Antibody designs against an HTH arsR-type domain-containing protein from Alphaproteobacteria

The target is an HTH arsR-type domain-containing protein from Alphaproteobacteria, and the sequence used here is: MGSESKRRPIILEEAAQGFAAAGSEPRLEVLIAIVRAKKDGLTVGELQEQLKVPASTLAHHLRFLTAAGLIAQEKRGRKVINRARSAHIEALAAYLLKECVQ
The starting antibody Fv, with each chain numbered sequentially from its first residue, is: VH: EVQLVESGGGLVQPDGSLRLSCAVSGYSINSPRIWNWIRQTPGKGLEWVASVDSSNYKRYNPSVKGRITISRDGSKNTFYLQMNSLRAEDTAVYYCAKAGDHPIVDDFAVWGQGTLVTVSS VL: DIQLTQSPSSLSASVGDRVTITCRASKSVLLLDVNGLNWYQQKPGRAPKLLIYAASNLESGVPSRFSGSGSGTHFTLTISSLQPEDFATYYCQQDYTRRYTFGQGTKVEIK

Structure prediction before any mutation:
Amino acid sequence: MGSESKRRPIILEEAAQGFAAAGSEPRLEVLIAIVRAKKDGLTVGELQEQLKVPASTLAHHLRFLTAAGLIAQEKRGRKVINRARSAHIEALAAYLLKECVQ
Amino acid sequence: EVQLVESGGGLVQPDGSLRLSCAVSGYSINSPRIWNWIRQTPGKGLEWVASVDSSNYKRYNPSVKGRITISRDGSKNTFYLQMNSLRAEDTAVYYCAKAGDHPIVDDFAVWGQGTLVTVSS
Amino acid sequence: DIQLTQSPSSLSASVGDRVTITCRASKSVLLLDVNGLNWYQQKPGRAPKLLIYAASNLESGVPSRFSGSGSGTHFTLTISSLQPEDFATYYCQQDYTRRYTFGQGTKVEIK
């Protein structure tokens, strides 16, 4: 596991923030696209082309997903690469299972 | 170095009250972590009592619910266990503990030395 | 609640012996491919110390002679070559649920 996948336990506030960010059909589509790109991630341009979403709308979605810790952005020259934060996504799933199913 | 120090233990009569404190140093309790009380007796061994996170969300073992409350004071970097209506079975060494850093695992990575609570008959 | 049963309750061993302690859970503690089973060492008059988290991961600073294995309902803690400082009581603990439970302990004594 790299340093970017190291996560602390989820608290209530973080769980609520994550579920709220993922709780929009357009944002969830963006998240899924980024997750499926695995370690390569996707640039903003690649996301625009794949999802056919206006640049301003996509920027809005990426900001919410980043703030909720579901994705990370890395600047490489003029490009911004979006990658899923798999450990955080797993922690949210575990939170539901431990808190709500048990 | 993270350190947890319990205080407030002692001898108390049945049906009495006691407030335990866990002073934390080397780490902020306002950081997103989970803070725990765990007690130990020869008869029941180790028993989780309560937890609180930095969102102030609280969990209790059913065996103590209604008599015991956990709380925190971020300005003093301290969390507490208020114990009321004490019974003989509450006699134990009480530890405070910090959860570890693994996102799915709820281990107890850092412990205090413990404080003894004795409920005399 | 998930009951954890350790075996044996106590054992006697000599320095250099290989020691194996088992922990059996009343139901599976496997969550999202992570076993919610942790191991602690406790010496008299001291707090427990975390050794192994998530069944098999060695906590930082713990000697490599300690190892954990198992999945689901059956788990083992192994000390490959017992040292004088390893005479202690060992506990398993589950975190599959937020209602954490501990095994009853296994005391390892000098033979």
Nothing here has been tested at the bench: the structures and every effect on binding are a model's predictions.

The first design makes one swap in the heavy chain, D101W. With D101W applied, binding to the target is predicted to be reduced, so the baseline stays as it is. Heavy Asp101 sits in CDR-H3, where it makes only light contact with target Arg7, Arg8 and Pro9. The model cannot settle on a position for the much larger Trp, so the contacts do not explain the drop.

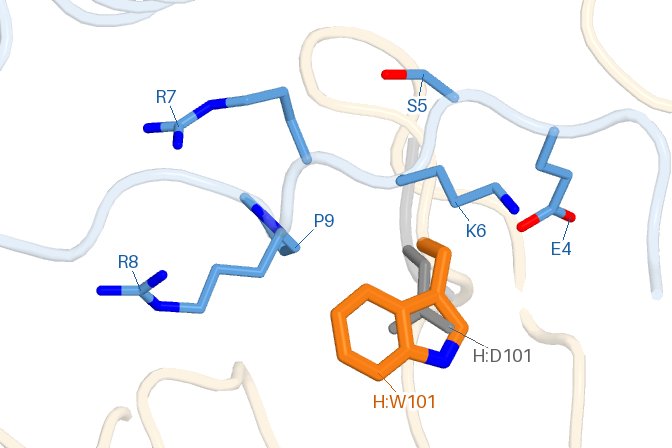
Close-up of heavy D101W near target residues Arg7, Arg8 and Pro9, with the old side chain in gray, the new one in orange and the target's residues in blue. Dashes in these pictures mark polar contacts in a single prediction; the text counts only contacts that most of the models share.

The next design pairs two heavy-chain swaps, Y57G in CDR-H2 and G100Y in CDR-H3. Once Y57G and G100Y are in the sequence, predicted affinity will be far lower, and the baseline is kept. Heavy Tyr57 packs against target Leu12 and Glu99 and also hydrogen-bonds to Glu99, while heavy Gly100 only brushes Pro9. Glycine has no side chain with which to replace the tyrosine's contacts, which probably accounts for part of the loss. The new Tyr100 has no reliable placement, and its share cannot be separated out.

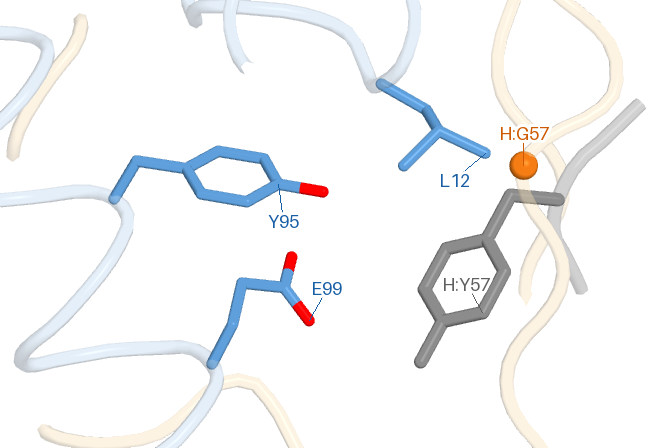
Close-up of heavy Y57G, with target residues Leu12, Tyr95 and Glu99.

Two more CDR-H3 swaps come together next, heavy P103Q and V105Q. Bottom line on P103Q with V105Q: poorer predicted binding, and neither is carried forward. In the baseline, heavy Pro103 packs on target Arg7 and heavy Val105 lightly touches Lys98. Both glutamines are modelled without a dependable position. Trading two nonpolar side chains for polar ones may weaken the packing here, though the pair does not show which swap matters more.

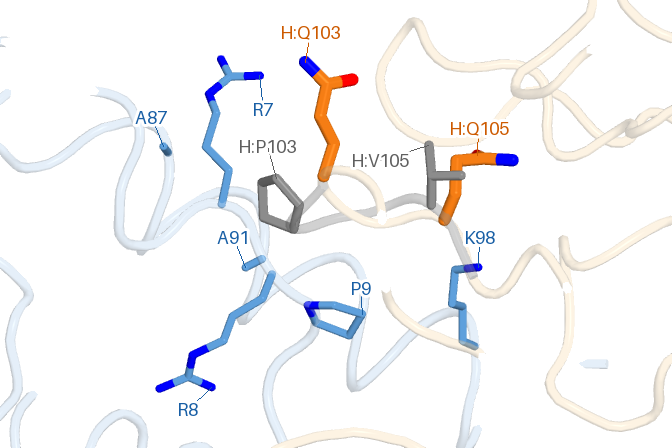
Close-up of heavy P103Q and V105Q, with target residues including Arg7, Ala91 and Lys98.

The following design combines heavy R33Q in CDR-H1 with heavy D101Y in CDR-H3. Once R33Q and D101Y are introduced, the binder becomes a tighter one by prediction, and both swaps enter the baseline. Heavy Arg33 packs on target Arg8 despite carrying the same charge; Gln33 packs on Pro9 instead. Tyr101 now packs on Arg7, where Asp101 made only light contact. Nearby, heavy Ile34 gains packing on Pro9, and light Leu32 gains packing on Glu90. Relief of the like-charge clash at position 33 is a plausible contributor, but the two swaps are not tested apart.

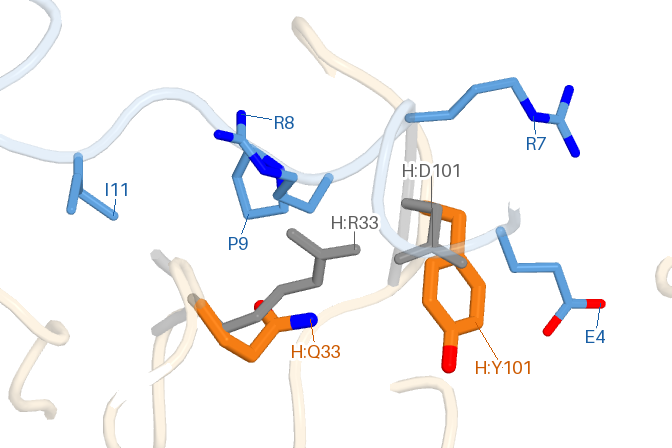
Close-up of heavy R33Q and D101Y, with target residues including Arg7, Arg8 and Pro9.

A single CDR-H2 swap follows, heavy R59I. With R59I applied, binding is predicted to be reduced, and Arg59 stays. Heavy Arg59 forms a salt bridge with target Glu99, whereas Ile59 only grazes that residue. An uncharged side chain cannot pair with the glutamate, which is the likely reason for the loss. Some packing elsewhere also goes: heavy Ile104 on Ala91, light Leu32 on Glu90 and light Arg98 on Lys98.

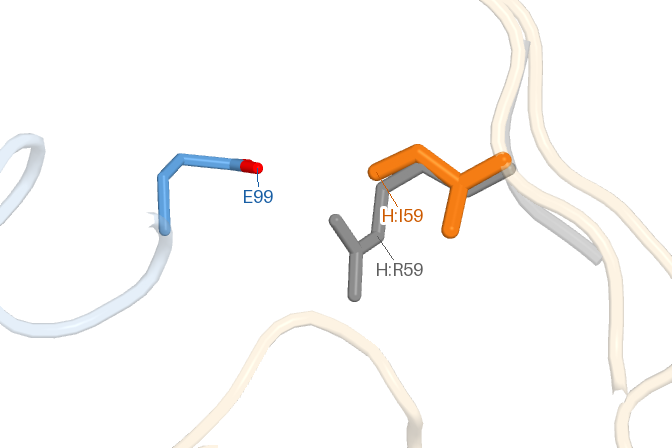
Close-up of heavy R59I beside target residue Glu99.

Next come heavy P32Q in CDR-H1 and heavy P103W in CDR-H3, made together. Once P32Q and P103W are in the sequence, predicted affinity will be far lower, so both prolines remain. Heavy Pro32 packs on target Arg8 and Ile11, and heavy Pro103 lies in light contact with a stretch from Arg7 to Ile10 and with Ala91. Neither new side chain finds a trustworthy position. Polar Gln may suit the spot beside Ile11 less well than proline does, but the Trp could be equally to blame.

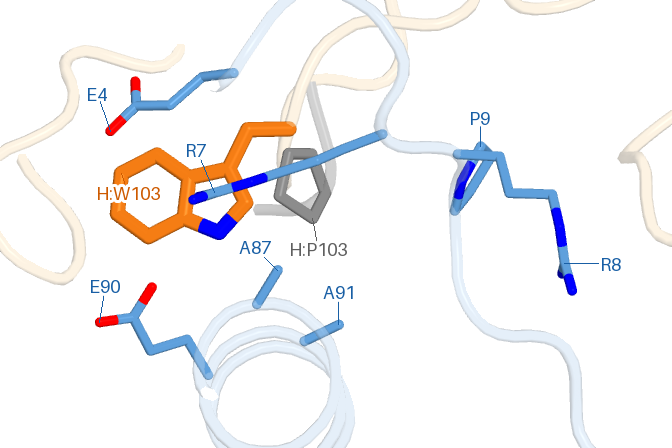
Close-up of heavy P103W, with target residues including Arg7, Arg8, Pro9 and Ala91.

Heavy P32I and heavy S55T are then tried as a pair, in CDR-H1 and CDR-H2. Bottom line on P32I with S55T: poorer predicted binding, and the baseline is unchanged. Pro32 packs on target Arg8 and Ile11, while the side chain of heavy Ser55 hydrogen-bonds to the backbone of Glu13. The model places neither replacement with confidence. Ile is still nonpolar and Thr still has a hydroxyl, so simple polarity does not explain the result.

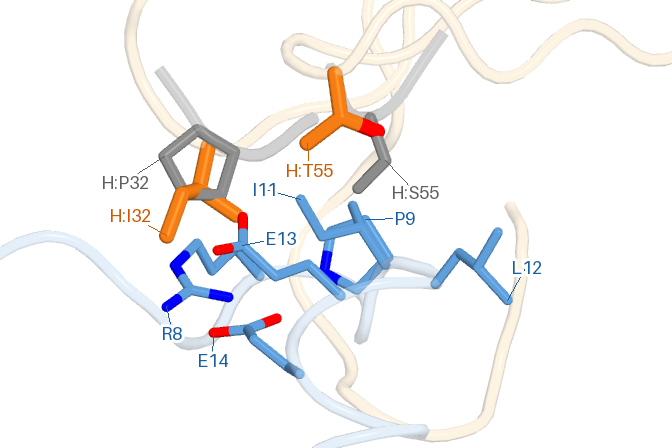
Close-up of heavy P32I and S55T, with target residues including Arg8, Ile11, Leu12 and Glu13.

The next design changes one CDR-H3 residue, heavy H102Y. Once H102Y is introduced, the binder becomes a much weaker one by prediction, and His102 is retained. That histidine makes only slight contact with target Arg7, Arg8 and Pro9, and the position of the new Tyr is uncertain. Such modest contacts do not account for so large a loss.

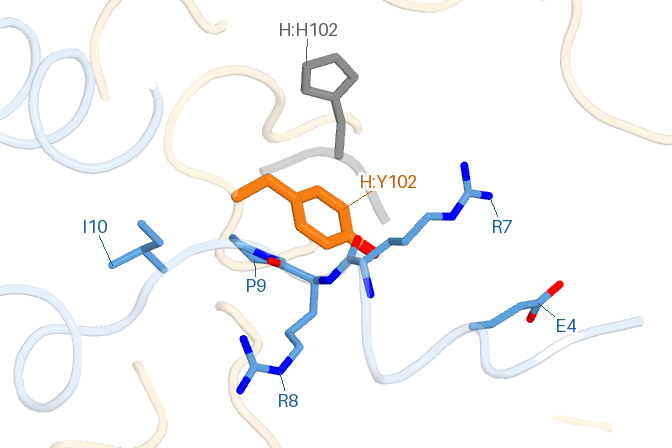
Close-up of heavy H102Y, laid onto the earlier design's pose, with target residues including Arg7, Arg8 and Pro9.

Heavy S54N in CDR-H2 and light R98D in CDR-L3 are swapped in together. With S54N and R98D applied, binding is predicted to be strongly reduced, and neither is kept. Heavy Ser54 only skims target Ile11. Light Arg98 does more, packing on Lys98 and forming a salt bridge with Glu99. Asp98 reverses the charge facing that glutamate, so repulsion is a likely part of the problem. Neither new side chain is placed reliably, and the effect of S54N remains unknown.

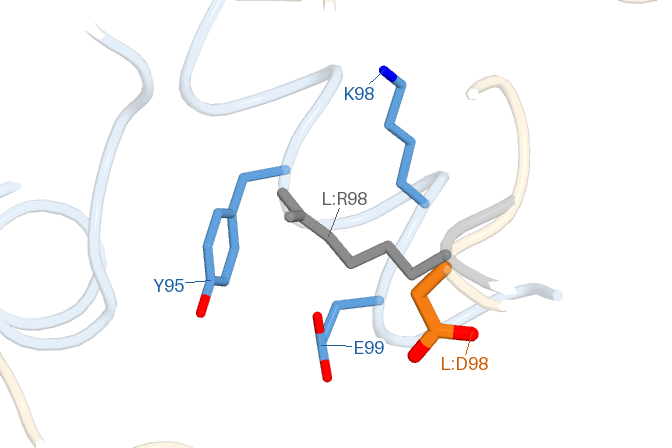
Close-up of light R98D, laid onto the earlier design's pose, with target residues Tyr95, Lys98 and Glu99.

Another cross-chain pair follows, heavy S54Y in CDR-H2 and light Y96I in CDR-L3. Once S54Y and Y96I are in the sequence, predicted affinity will be far lower, and the baseline holds. Ser54 again offers only a faint contact with target Ile11, while light Tyr96 packs on Gln102. Both replacements lack a dependable pose. The contacts do not show which swap does the damage, or why it is so large.

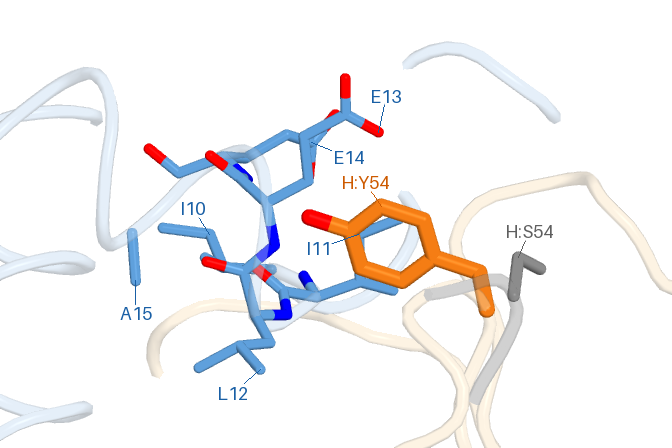
Close-up of heavy S54Y, laid onto the earlier design's pose, with target residues including Ile11, Leu12 and Glu13.

Heavy S55H is tested alone. Bottom line on S55H: predicted binding is essentially unaffected, and the baseline keeps Ser55. The serine's side chain hydrogen-bonds to the backbone of target Glu13. His55 also hydrogen-bonds to Glu13 and adds packing on Ile11 and Glu13, but heavy Pro32 loses its packing on Ile11. The new contacts and the lost one may roughly cancel.

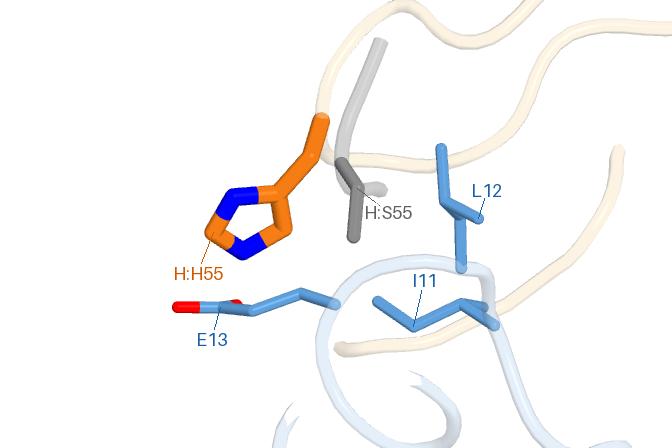
Close-up of heavy S55H, with target residues Ile11, Leu12 and Glu13.

The next design joins heavy S55F with light L32N, the latter in CDR-L1. Once S55F and L32N are introduced, the binder becomes a far weaker one by prediction, and both positions stay as they were. Ser55 supplies the hydrogen bond to the Glu13 backbone, and light Leu32 packs on target Glu90, Ala93, Ala94 and Leu97. Phe has no side-chain group to make that hydrogen bond, and Asn puts a polar group on a largely nonpolar patch. Either change could plausibly hurt, and neither new side chain is confidently placed.

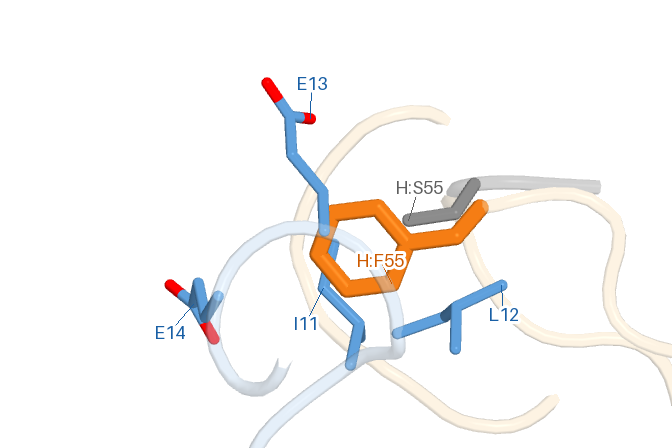
Close-up of heavy S55F, laid onto the earlier design's pose, with target residues including Ile11, Leu12 and Glu13.

Light Y96L, in CDR-L3, is the only swap in the design that follows. With Y96L applied, binding to the target is predicted to be enhanced, and Leu96 joins the baseline. Tyr96 packs on target Gln102, and so does Leu96. Since the listed contact is the same before and after, it does not explain the gain.

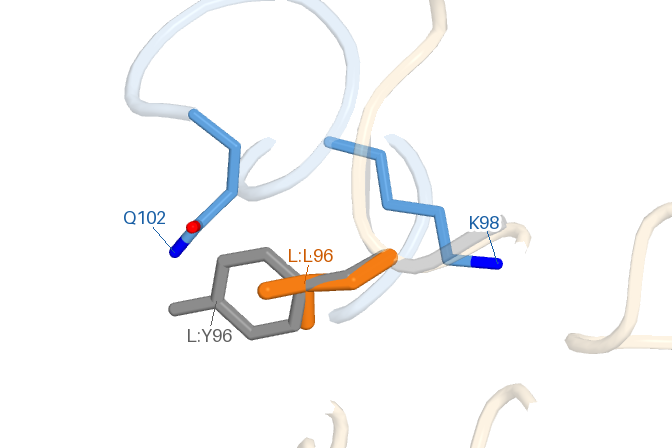
Close-up of light Y96L, with target residues Lys98 and Gln102.

Heavy R59I now returns on the updated baseline, joined by light T97I in CDR-L3. Once R59I and T97I are in the sequence, predicted affinity will be far lower, and neither is adopted. Heavy Arg59 again gives up its salt bridge with target Glu99, and Ile59 holds no lasting contact. Light Thr97 touches Gln102 only lightly, and Ile97 does not keep even that. The missing charge pair is the likelier cause, in line with the earlier R59I result, though T97I may add to it.

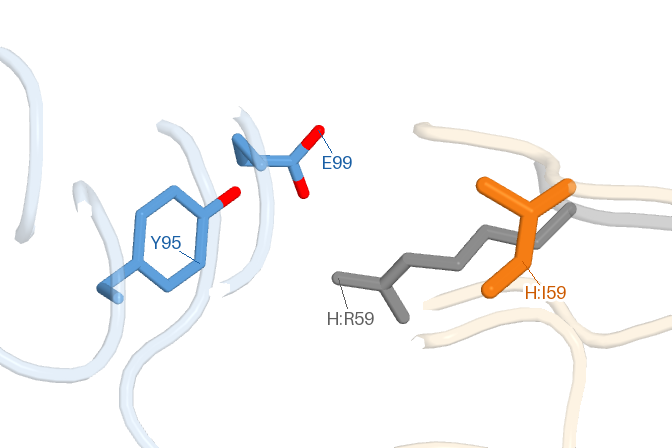
Close-up of heavy R59I, with target residues Tyr95 and Glu99.

Heavy H102Y is also tried again on this baseline. Bottom line on H102Y: much poorer predicted binding, as before, and His102 stays. Here the backbone of His102 hydrogen-bonds with the backbone of target Arg7. The Tyr side chain has no reliable placement. That backbone bond does not depend on the side chain's chemistry, so the reason for the loss remains open.

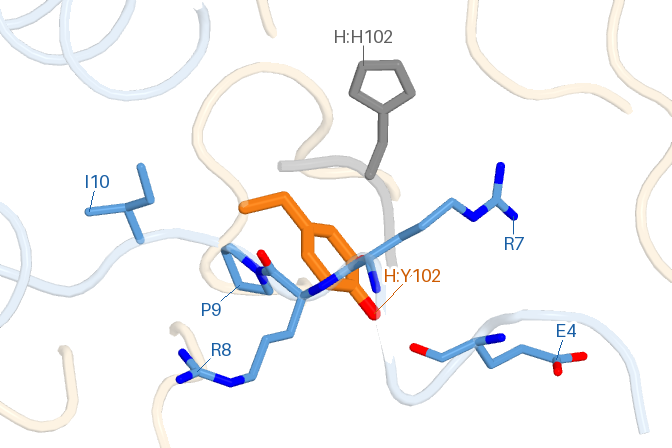
Close-up of heavy H102Y, laid onto the earlier design's pose, with target residues including Arg7, Arg8 and Pro9.

Two CDR-H3 swaps arrive together, heavy A99G and heavy D106F. Once A99G and D106F are introduced, the binder becomes a tighter one by prediction, and both are carried forward. Heavy Ala99 merely grazes target Pro9, and Gly99 makes no lasting contact. Asp106 gives up a salt bridge with Lys98, while Phe106 packs on both Pro9 and Lys98. The backbone of heavy Pro103 gains a hydrogen bond with that of Ile10. In exchange, Pro103 loses packing on Arg7, heavy Ile104 loses packing on Glu90, and light Asp95 loses its backbone hydrogen bond to Lys98. The broad nonpolar surface of Phe may repay the lost charge pair, but A99G could also contribute.

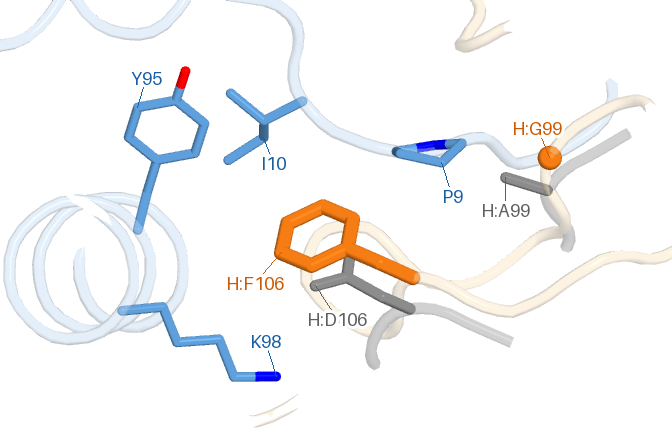
Close-up of heavy A99G and D106F, with target residues Pro9, Ile10, Tyr95 and Lys98.

The next pair is heavy S55I and light L32H. With S55I and L32H applied, binding is predicted to be strongly reduced, so Ser55 and Leu32 remain. Ile55 packs on target Leu12 and Glu13 but cannot make the serine's hydrogen bond to the Glu13 backbone. Light His32 packs on Glu90, giving up Leu32's contacts with Ala93, Ala94 and Leu97. Heavy Asp53 also loses its hydrogen bond to the Leu12 backbone, and heavy Tyr57 its packing on Glu99. Loss of nonpolar cover over the alanines and leucine is one likely factor, not separable from the change at 55.

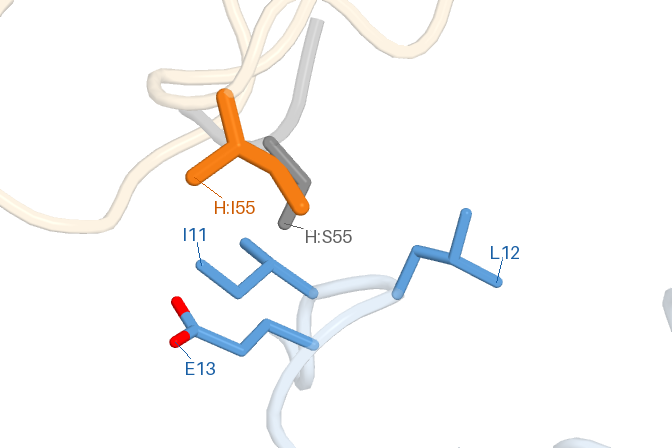
Close-up of heavy S55I, with target residues Ile11, Leu12 and Glu13.

Heavy Y57H and heavy Y101D are then made together, in CDR-H2 and CDR-H3. Once Y57H and Y101D are in the sequence, predicted affinity will be far lower, and both tyrosines stay. His57 still packs on target Leu12 but loses the packing and hydrogen bond that Tyr57 has with Glu99. Asp101 still packs on Arg7 but no longer shares a backbone hydrogen bond with Arg8. Heavy Ile104 and light Asp95 regain contacts with Glu90 and Lys98, while heavy Pro103 loses its backbone bond with Ile10 and light Leu31 its packing on Ala94. The lost Glu99 contacts probably matter, but the pair leaves the blame shared.

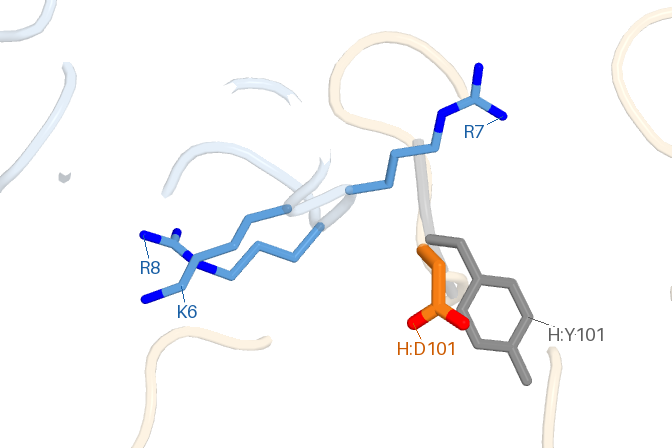
Close-up of heavy Y101D, with target residues Lys6, Arg7 and Arg8.

The best design overall therefore carries heavy R33Q, A99G, D101Y and D106F with light Y96L. It is predicted to bind far better than the starting antibody, with moderate confidence in its modelled interface. Its sequence is: VH: EVQLVESGGGLVQPDGSLRLSCAVSGYSINSPQIWNWIRQTPGKGLEWVASVDSSNYKRYNPSVKGRITISRDGSKNTFYLQMNSLRAEDTAVYYCAKGGYHPIVFDFAVWGQGTLVTVSS VL: DIQLTQSPSSLSASVGDRVTITCRASKSVLLLDVNGLNWYQQKPGRAPKLLIYAASNLESGVPSRFSGSGSGTHFTLTISSLQPEDFATYYCQQDLTRRYTFGQGTKVEIK

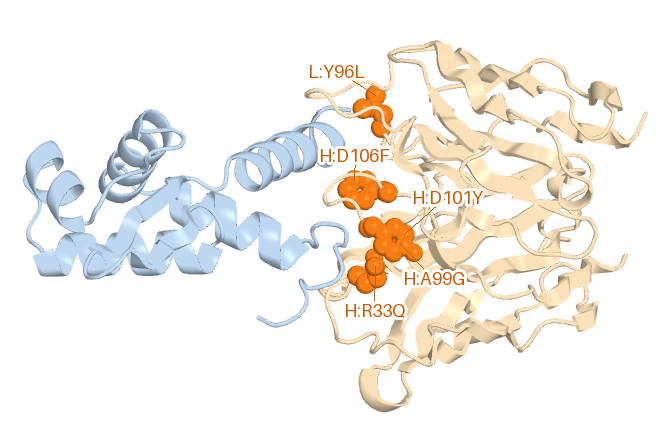
The whole final complex, with the target in pale blue, the binder in pale orange and the side chains that differ from the start shown as orange spheres.

Taken together, the predictions favor a binder that answers the charge on target Glu99. Heavy Arg59 and light Arg98 both pair with it, and heavy Tyr57 adds packing and a hydrogen bond. Replacing Arg59 with Ile is unfavorable alone as well as in a pair; the evidence at 57 and light 98 comes only from pairs. Along Ile11 to Glu13, heavy Pro32 provides nonpolar packing, and position 55 favors a small or polar side chain that can hydrogen-bond to Glu13. Ser and His do about equally well there, while Thr, Phe and Ile appear only in losing pairs.

Around Ala93, Ala94 and Leu97, light Leu32 is the side chain to keep, since both designs with a polar replacement fare much worse, each alongside a change at heavy 55. Near Arg7 to Pro9, the predictions favor neutral Gln at heavy 33 and Tyr at heavy 101, avoiding another positive charge beside Arg8. Trp at 101 is unfavorable, so aromaticity alone is not enough. His102 is best left alone, as Tyr fails there on two baselines for reasons the contacts do not reveal. Phe at heavy 106 looks useful against Pro9 and Lys98, though it is tested only with A99G. Beside Gln102, Leu is favored over Tyr at light 96; Ile is seen only in a losing pair, so it is not ruled out.